# A nanobody against a nematode LTD domain-containing protein

The starting nanobody covered a short surface loop of its target, an LTD domain-containing protein from Nematoda. This run of leucine, histidine, alanine and proline offered mostly nonpolar side chains, along with backbone groups available for hydrogen bonds.

Target sequence: MNLKTMRVVKGETSSRQSYQRSAKGNVSILEASPEGKYIVIENTHRSKEENIGEWKLKRRIDGKRDIVYTLPHNFVLRPMARLKIWARNQGGLHAPPDQLVYDGEESFGVGSNVHTILYNKEGEERAACIQRSSQTAA

Starting binder: EVQLVESGGGLVQPGGSLTLSCAASGSISSIYIMAWYRQAPGKKRELVAGIYNDGSTRYMDSVKGRFTISRDNAKNSVYLQMNSLRAEDTAVYYCAALTKSNYYDYYWGQGTLVTVSS

Co-folded model of the target and the binder:
Amino acid sequence: MNLKTMRVVKGETSSRQSYQRSAKGNVSILEASPEGKYIVIENTHRSKEENIGEWKLKRRIDGKRDIVYTLPHNFVLRPMARLKIWARNQGGLHAPPDQLVYDGEESFGVGSNVHTILYNKEGEERAACIQRSSQTAA
Amino acid sequence: EVQLVESGGGLVQPGGSLTLSCAASGSISSIYIMAWYRQAPGKKRELVAGIYNDGSTRYMDSVKGRFTISRDNAKNSVYLQMNSLRAEDTAVYYCAALTKSNYYDYYWGQGTLVTVSS
């Protein structure tokens, strides 16, 4: 099991955000836009492709709202490839295999405590990105 | 089945302009997106611009403001107007069509070469 955790602390005056990433295999969540515009998934293996068809990307906003995107059937993520999944009308183009558009929502949501989790087609968690924001001085 | 035929490629000087055309035929009512991709020597194919069946458009950042994709629904054609061309735009340009029922299987044209050289 390959579990990776990364925290990013930006400069003291600008950094109000942190995130923690984890993965159980070669497919990871490289980035989840804090504005809810897109999510980037990566195959980190240098030579092995990964079939992520019908996997589910679930985004839970502040523990109370869920947004779920299901990947197309038989979607193969080639070695070292990145897939950018856009919310609808956020400037993305549905252009497999490099970009997909989730046609269900105009946002992947915005919040102070946001969990983005990738589940395989059997429902097992394979990757996560947890984002926390202390947005204000209050 | 969808068939795509590109035209309009050629040699152009930096700062010049070209218009690429792509005509679609066959089972065209299923087309959801038409797009232009390009592949420079030794590089991976990359998306340049796309247009949805509702007319909305998307562009890669490096071509925004210089390239315009448009379509003529009556002729089932898509065009790429390329202005302010740069050497880095040199590539084989491919027309592609994607159907709504299959997010993964593009239909591809044969490609048309664009060379930007002084």

All structures and binding effects described here were computed, not measured. Each trial edited the template, meaning the best design up to that point.

## The binder around target L93 and H94

Trial 1. If Y52T, R58E and Y104V were introduced together, binding was predicted to weaken. In the template, Y52 and R58 lay against target L93, Y52 hydrogen-bonded to the backbone of target H94, and Y104 grazed target P96. The variant could not be placed reliably. Shorter side chains may have uncovered the leucine, but no single edit could be blamed.

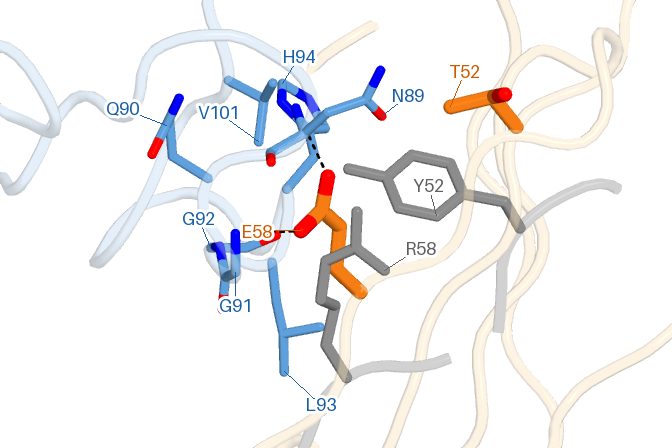
R58E and Y52T near target G91 to H94, with old side chains in gray, new ones in orange and target residues in blue. In every panel, a dashed line is a polar contact in that particular model; the description keeps to bonds found in a majority of the models.

Trial 2. The I33V edit compromised predicted affinity. Binder I33, in CDR1, had rested on target L93 and H94. Valine is one carbon smaller and may have fitted this pose less snugly, though no dependable structure emerged to confirm that.

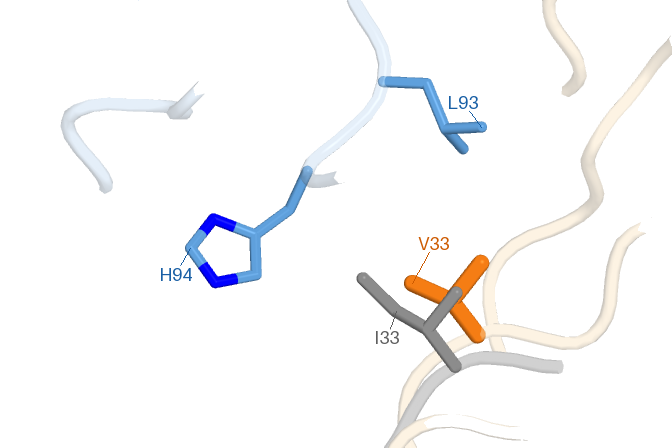
I33V beside target L93 and H94.

Trial 3. With I33F included, the binder was expected to underperform the template. An aromatic ring replaced the branched side chain facing target L93 and H94, and the pose was again uncertain. Since smaller and larger residues both lost, the starting arrangement seemed sensitive to shape here.

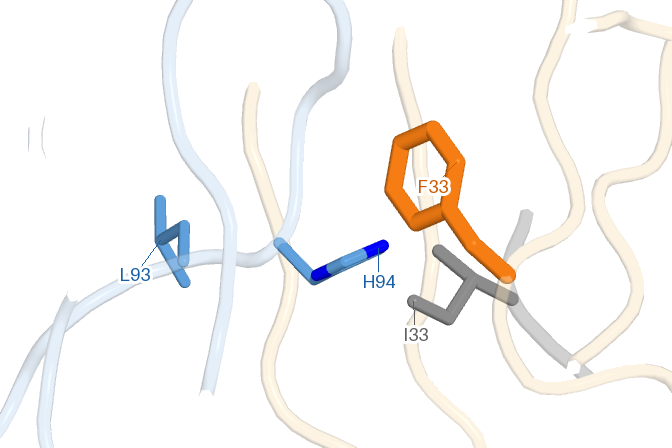
I33F beside target L93 and H94.

## CDR3 and its neighbors at the target loops

Trial 4. Y104P was strongly favorable for modelled binding. Where the tyrosine had only brushed target P96, proline sat against target P72 and made a backbone hydrogen bond to target H94. The pose shifted: binder Y32 reached target D103, R58 bonded to the backbone of target G91, and Y103 bonded to target Y69, while Y52 left target L93. Proline restricts the backbone and may have set CDR3 in a better-fitting shape. This variant became the template.

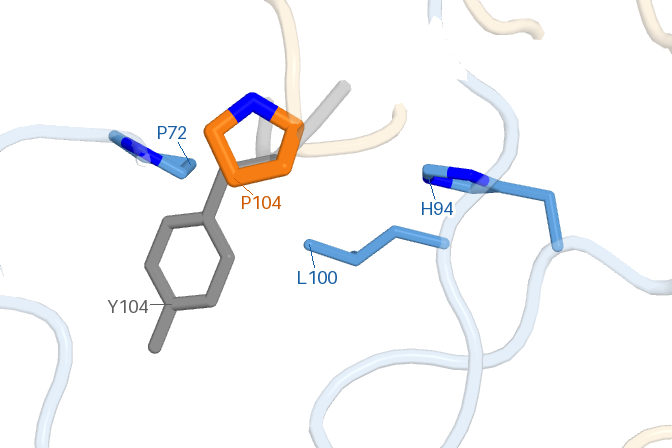
Y104P with target P72, H94 and L100, the old binder overlaid on the new pose.

Trial 5. Following I33V, T57P and L98I, the complex showed improved predicted binding. In another shift of pose, binder residue 33 moved from target H94 and V101 to L93, and residue 98 from target H94 to A95 and P96. Binder Y52 regained target L93, R58 added a bond to the backbone of target G92, and Y32 traded target D103 for H94. Binder Y103 lost target Y69 and P72, and position 57 had no lasting contact before or after.

I33V had lost on its own earlier, so either its effect depended on context or the other edits outweighed it. All three were carried forward.

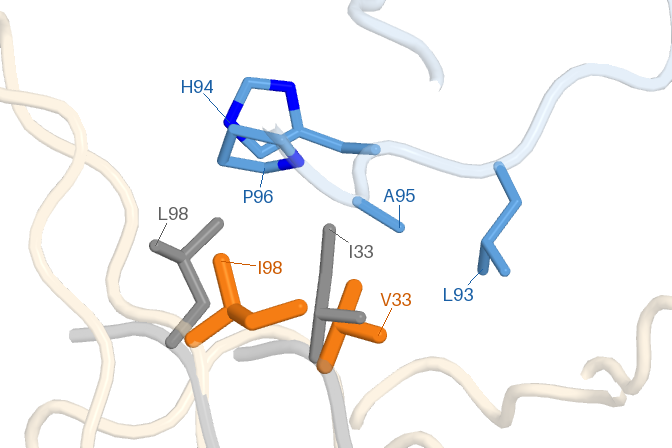
L98I and I33V with target L93 to P96, the old binder overlaid on the new pose.

Trial 6. If G50L, Y52R and N102E were introduced, binding was predicted to weaken sharply. Template G50 lay just within reach of target L93, Y52 bonded to the backbone of target G92 and H94, and N102 paired backbone to backbone with target H73. No trustworthy pose resulted. Crowding at 50 and loss of the ring at 52 were both plausible causes.

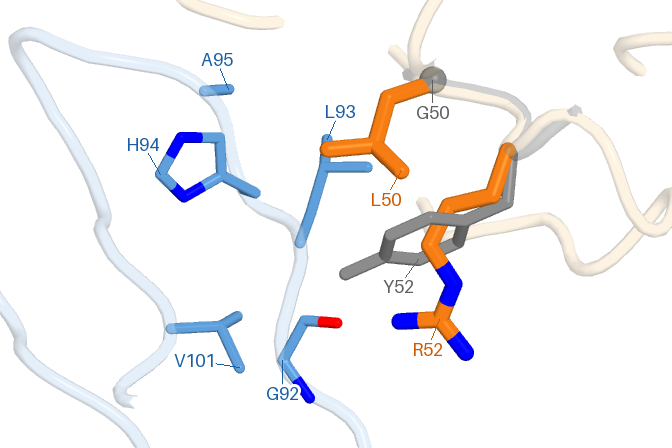
Y52R and G50L near target G92 to A95, the variant overlaid on the earlier pose.

Trial 7. The Y32S, Y103R and P104S edits severely compromised computed affinity. Binder S32 gave up the tyrosine's contact with target H94, and R103 only skimmed target H73, where the ring had rested. S104 kept target P96 but lost N74 and F75. The salt bridge from binder K100 to target D103 also disappeared. Removing three rings probably cost packing surface on both target loops.

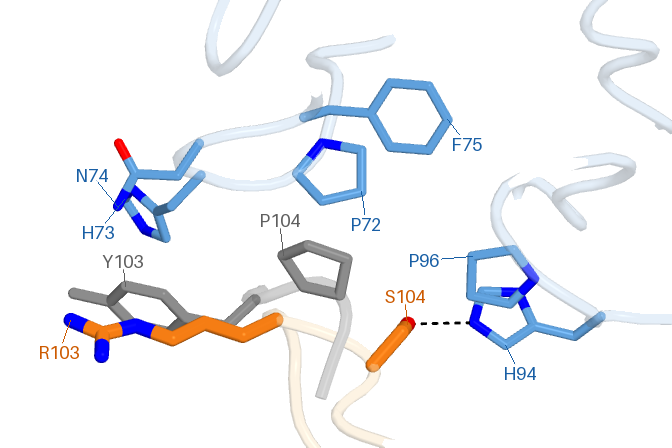
P104S and Y103R with target P72 to F75, H94 and P96.

Trial 8. With P104S alone, the binder was expected to trail the template. Serine lost the proline's contacts with target N74, F75 and P96, and binder N102 and Y103 both let go of target H73. This supported the idea that proline organized its neighbors in CDR3.

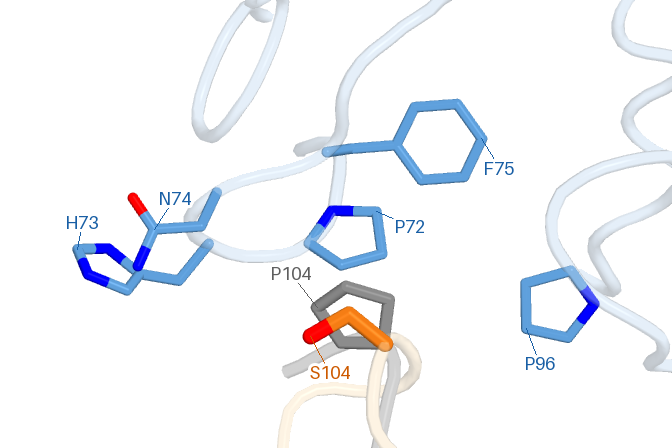
P104S with target P72 to F75 and P96.

Trial 9. The combination of R58G, K100G and P104S was highly unfavorable for predicted binding. The glycines removed the arginine's hold on target G91 to L93 and the lysine's salt bridge to target D103, while S104 merely grazed target P72 and P96. Binder Y103 moved from target H73 to H94. The drop exceeded that of P104S alone, suggesting a further cost from one or both glycines.

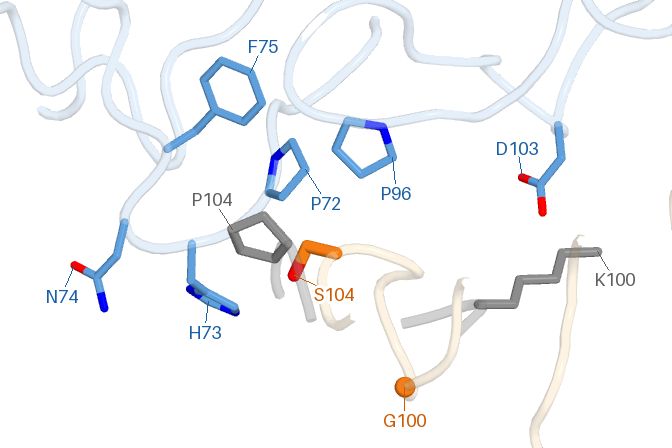
P104S and K100G with target P72 to F75, P96 and D103.

Trial 10. Following Y52W, R58T and N102Y, the complex showed greatly impaired modelled binding. Template Y52 and R58 had hydrogen-bonded along the backbone of target G91, G92 and H94, and N102 to that of target H73. Tryptophan lacks the hydroxyl and threonine lacks arginine's reach, but without a reliable pose this explanation remained tentative.

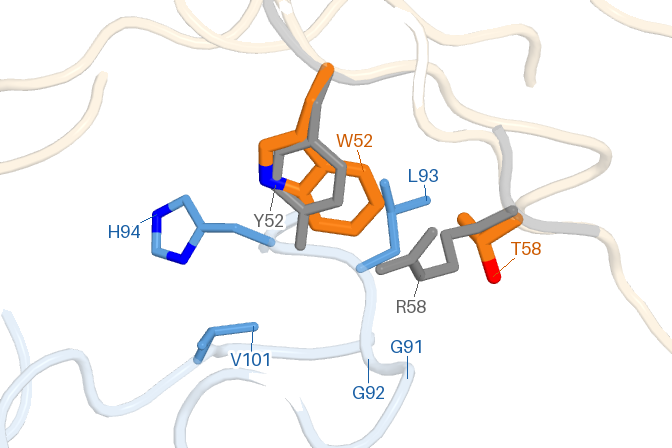
Y52W and R58T near target G91 to H94, the variant overlaid on the earlier pose.

## Binder positions near target H94, P96 and D103

Trial 11. If I98L, K100A and Y103H were introduced, binding was predicted to stay about the same. Binder L98 kept target P96 and exchanged A95 for H94, A100 lost the salt bridge, and H103 slipped off target H73. New hydrogen bonds from the binder's S101 backbone to target H94, and from N102 to target H73, may have compensated. The template was retained.

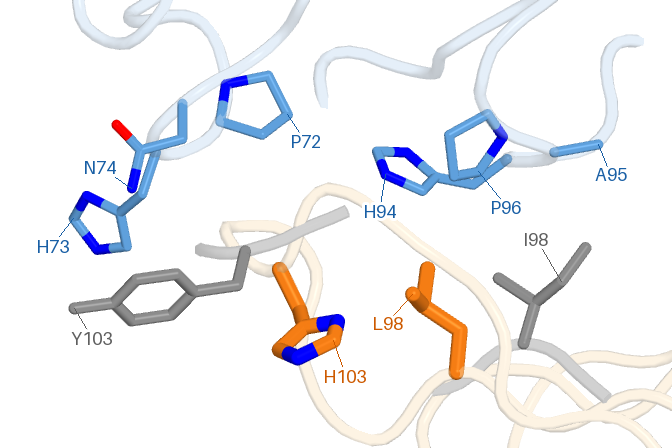
I98L and Y103H with target P72 to N74 and H94 to P96.

Trial 12. The T99Y edit boosted predicted affinity. Threonine and tyrosine alike made only glancing contact with target H94, and binder P104 lost target P96, so the contacts did not explain the gain. The edit joined the template.

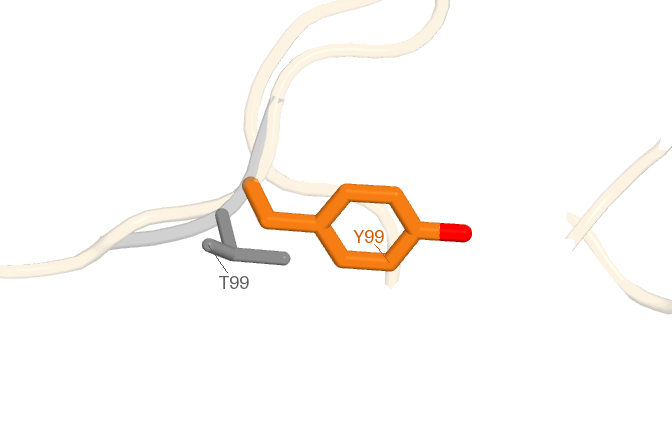
T99Y, with no target residue near enough to be drawn.

Trial 13. As long as K100T was included, the binder was expected to underperform the template. Uncharged threonine could not keep the salt bridge to target D103. Hydrogen bonds from binder Y37 to target A95 and from N102 to target H73 also went. Because K100A had been tolerated alongside other edits, the bridge seemed useful but replaceable.

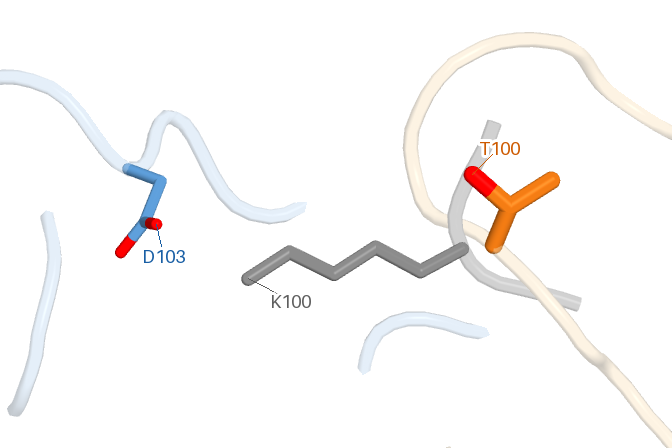
K100T with target D103.

Trial 14. Y32N was unfavorable for computed binding. The tyrosine had leaned on target H94, which the smaller asparagine scarcely reached. Binder N102 lost its bond to target H73 and P104 left target N74, suggesting that this CDR1 ring also helped seat CDR3.

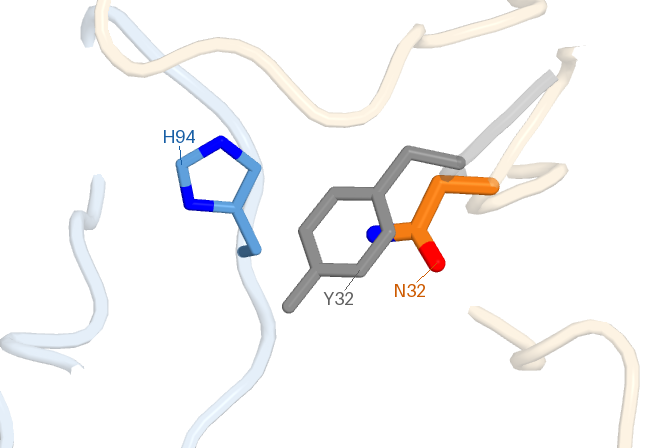
Y32N with target H94.

Trial 15. Following G50M, the complex showed much poorer predicted binding. Glycine had sat at the edge of target L93, whereas methionine met target P97 in a shifted pose. Binder V33 and L47 both lost target L93, and L47 also lost target A95. As with G50L in trial 6, a bulky side chain may have filled space that the target loop needed.

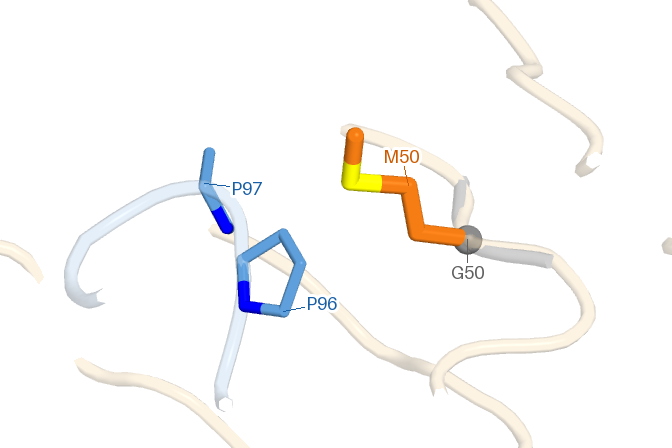
G50M with target P96 and P97, the old binder overlaid on the new pose.

## The whole interface

The best design came from trial 12 and carried I33V, T57P, L98I, T99Y and Y104P. It was predicted to bind far better than the start, with a confidently modelled interface.

Final binder: EVQLVESGGGLVQPGGSLTLSCAASGSISSIYVMAWYRQAPGKKRELVAGIYNDGSPRYMDSVKGRFTISRDNAKNSVYLQMNSLRAEDTAVYYCAAIYKSNYPDYYWGQGTLVTVSS

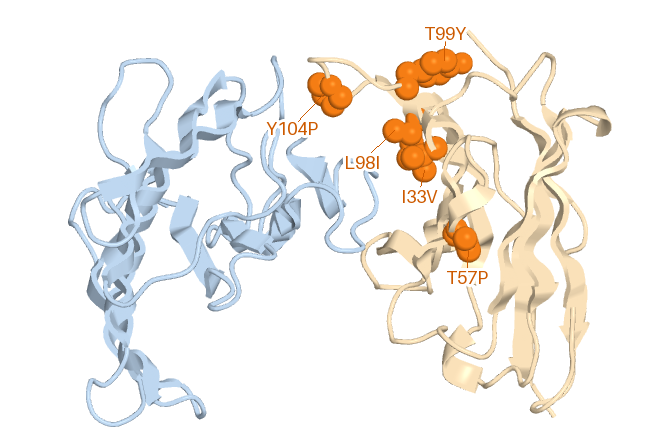
The final complex, with the target in pale blue, the binder in pale orange and side chains that differ from the start as orange spheres.

The predictions favored a binder that enclosed the target's G91 to P96 loop. Binder V33 and L47 supplied aliphatic surface for target L93, I98 and Y106 covered target P96, and the ring of Y32 met target H94. Binder Y37, Y52 and R58 had polar tips with enough reach to bond to that loop's backbone.

In CDR3, the predictions most clearly favored proline at 104, which lay against target N74 and F75 while binder N102 and Y103 engaged target H73. They also preferred tyrosine to threonine at 99, for unclear reasons, and lysine to threonine at 100, opposite target D103. They disfavored bulk at binder position 50, small polar residues at 32 or 104, and the combinations that replaced Y52 or R58.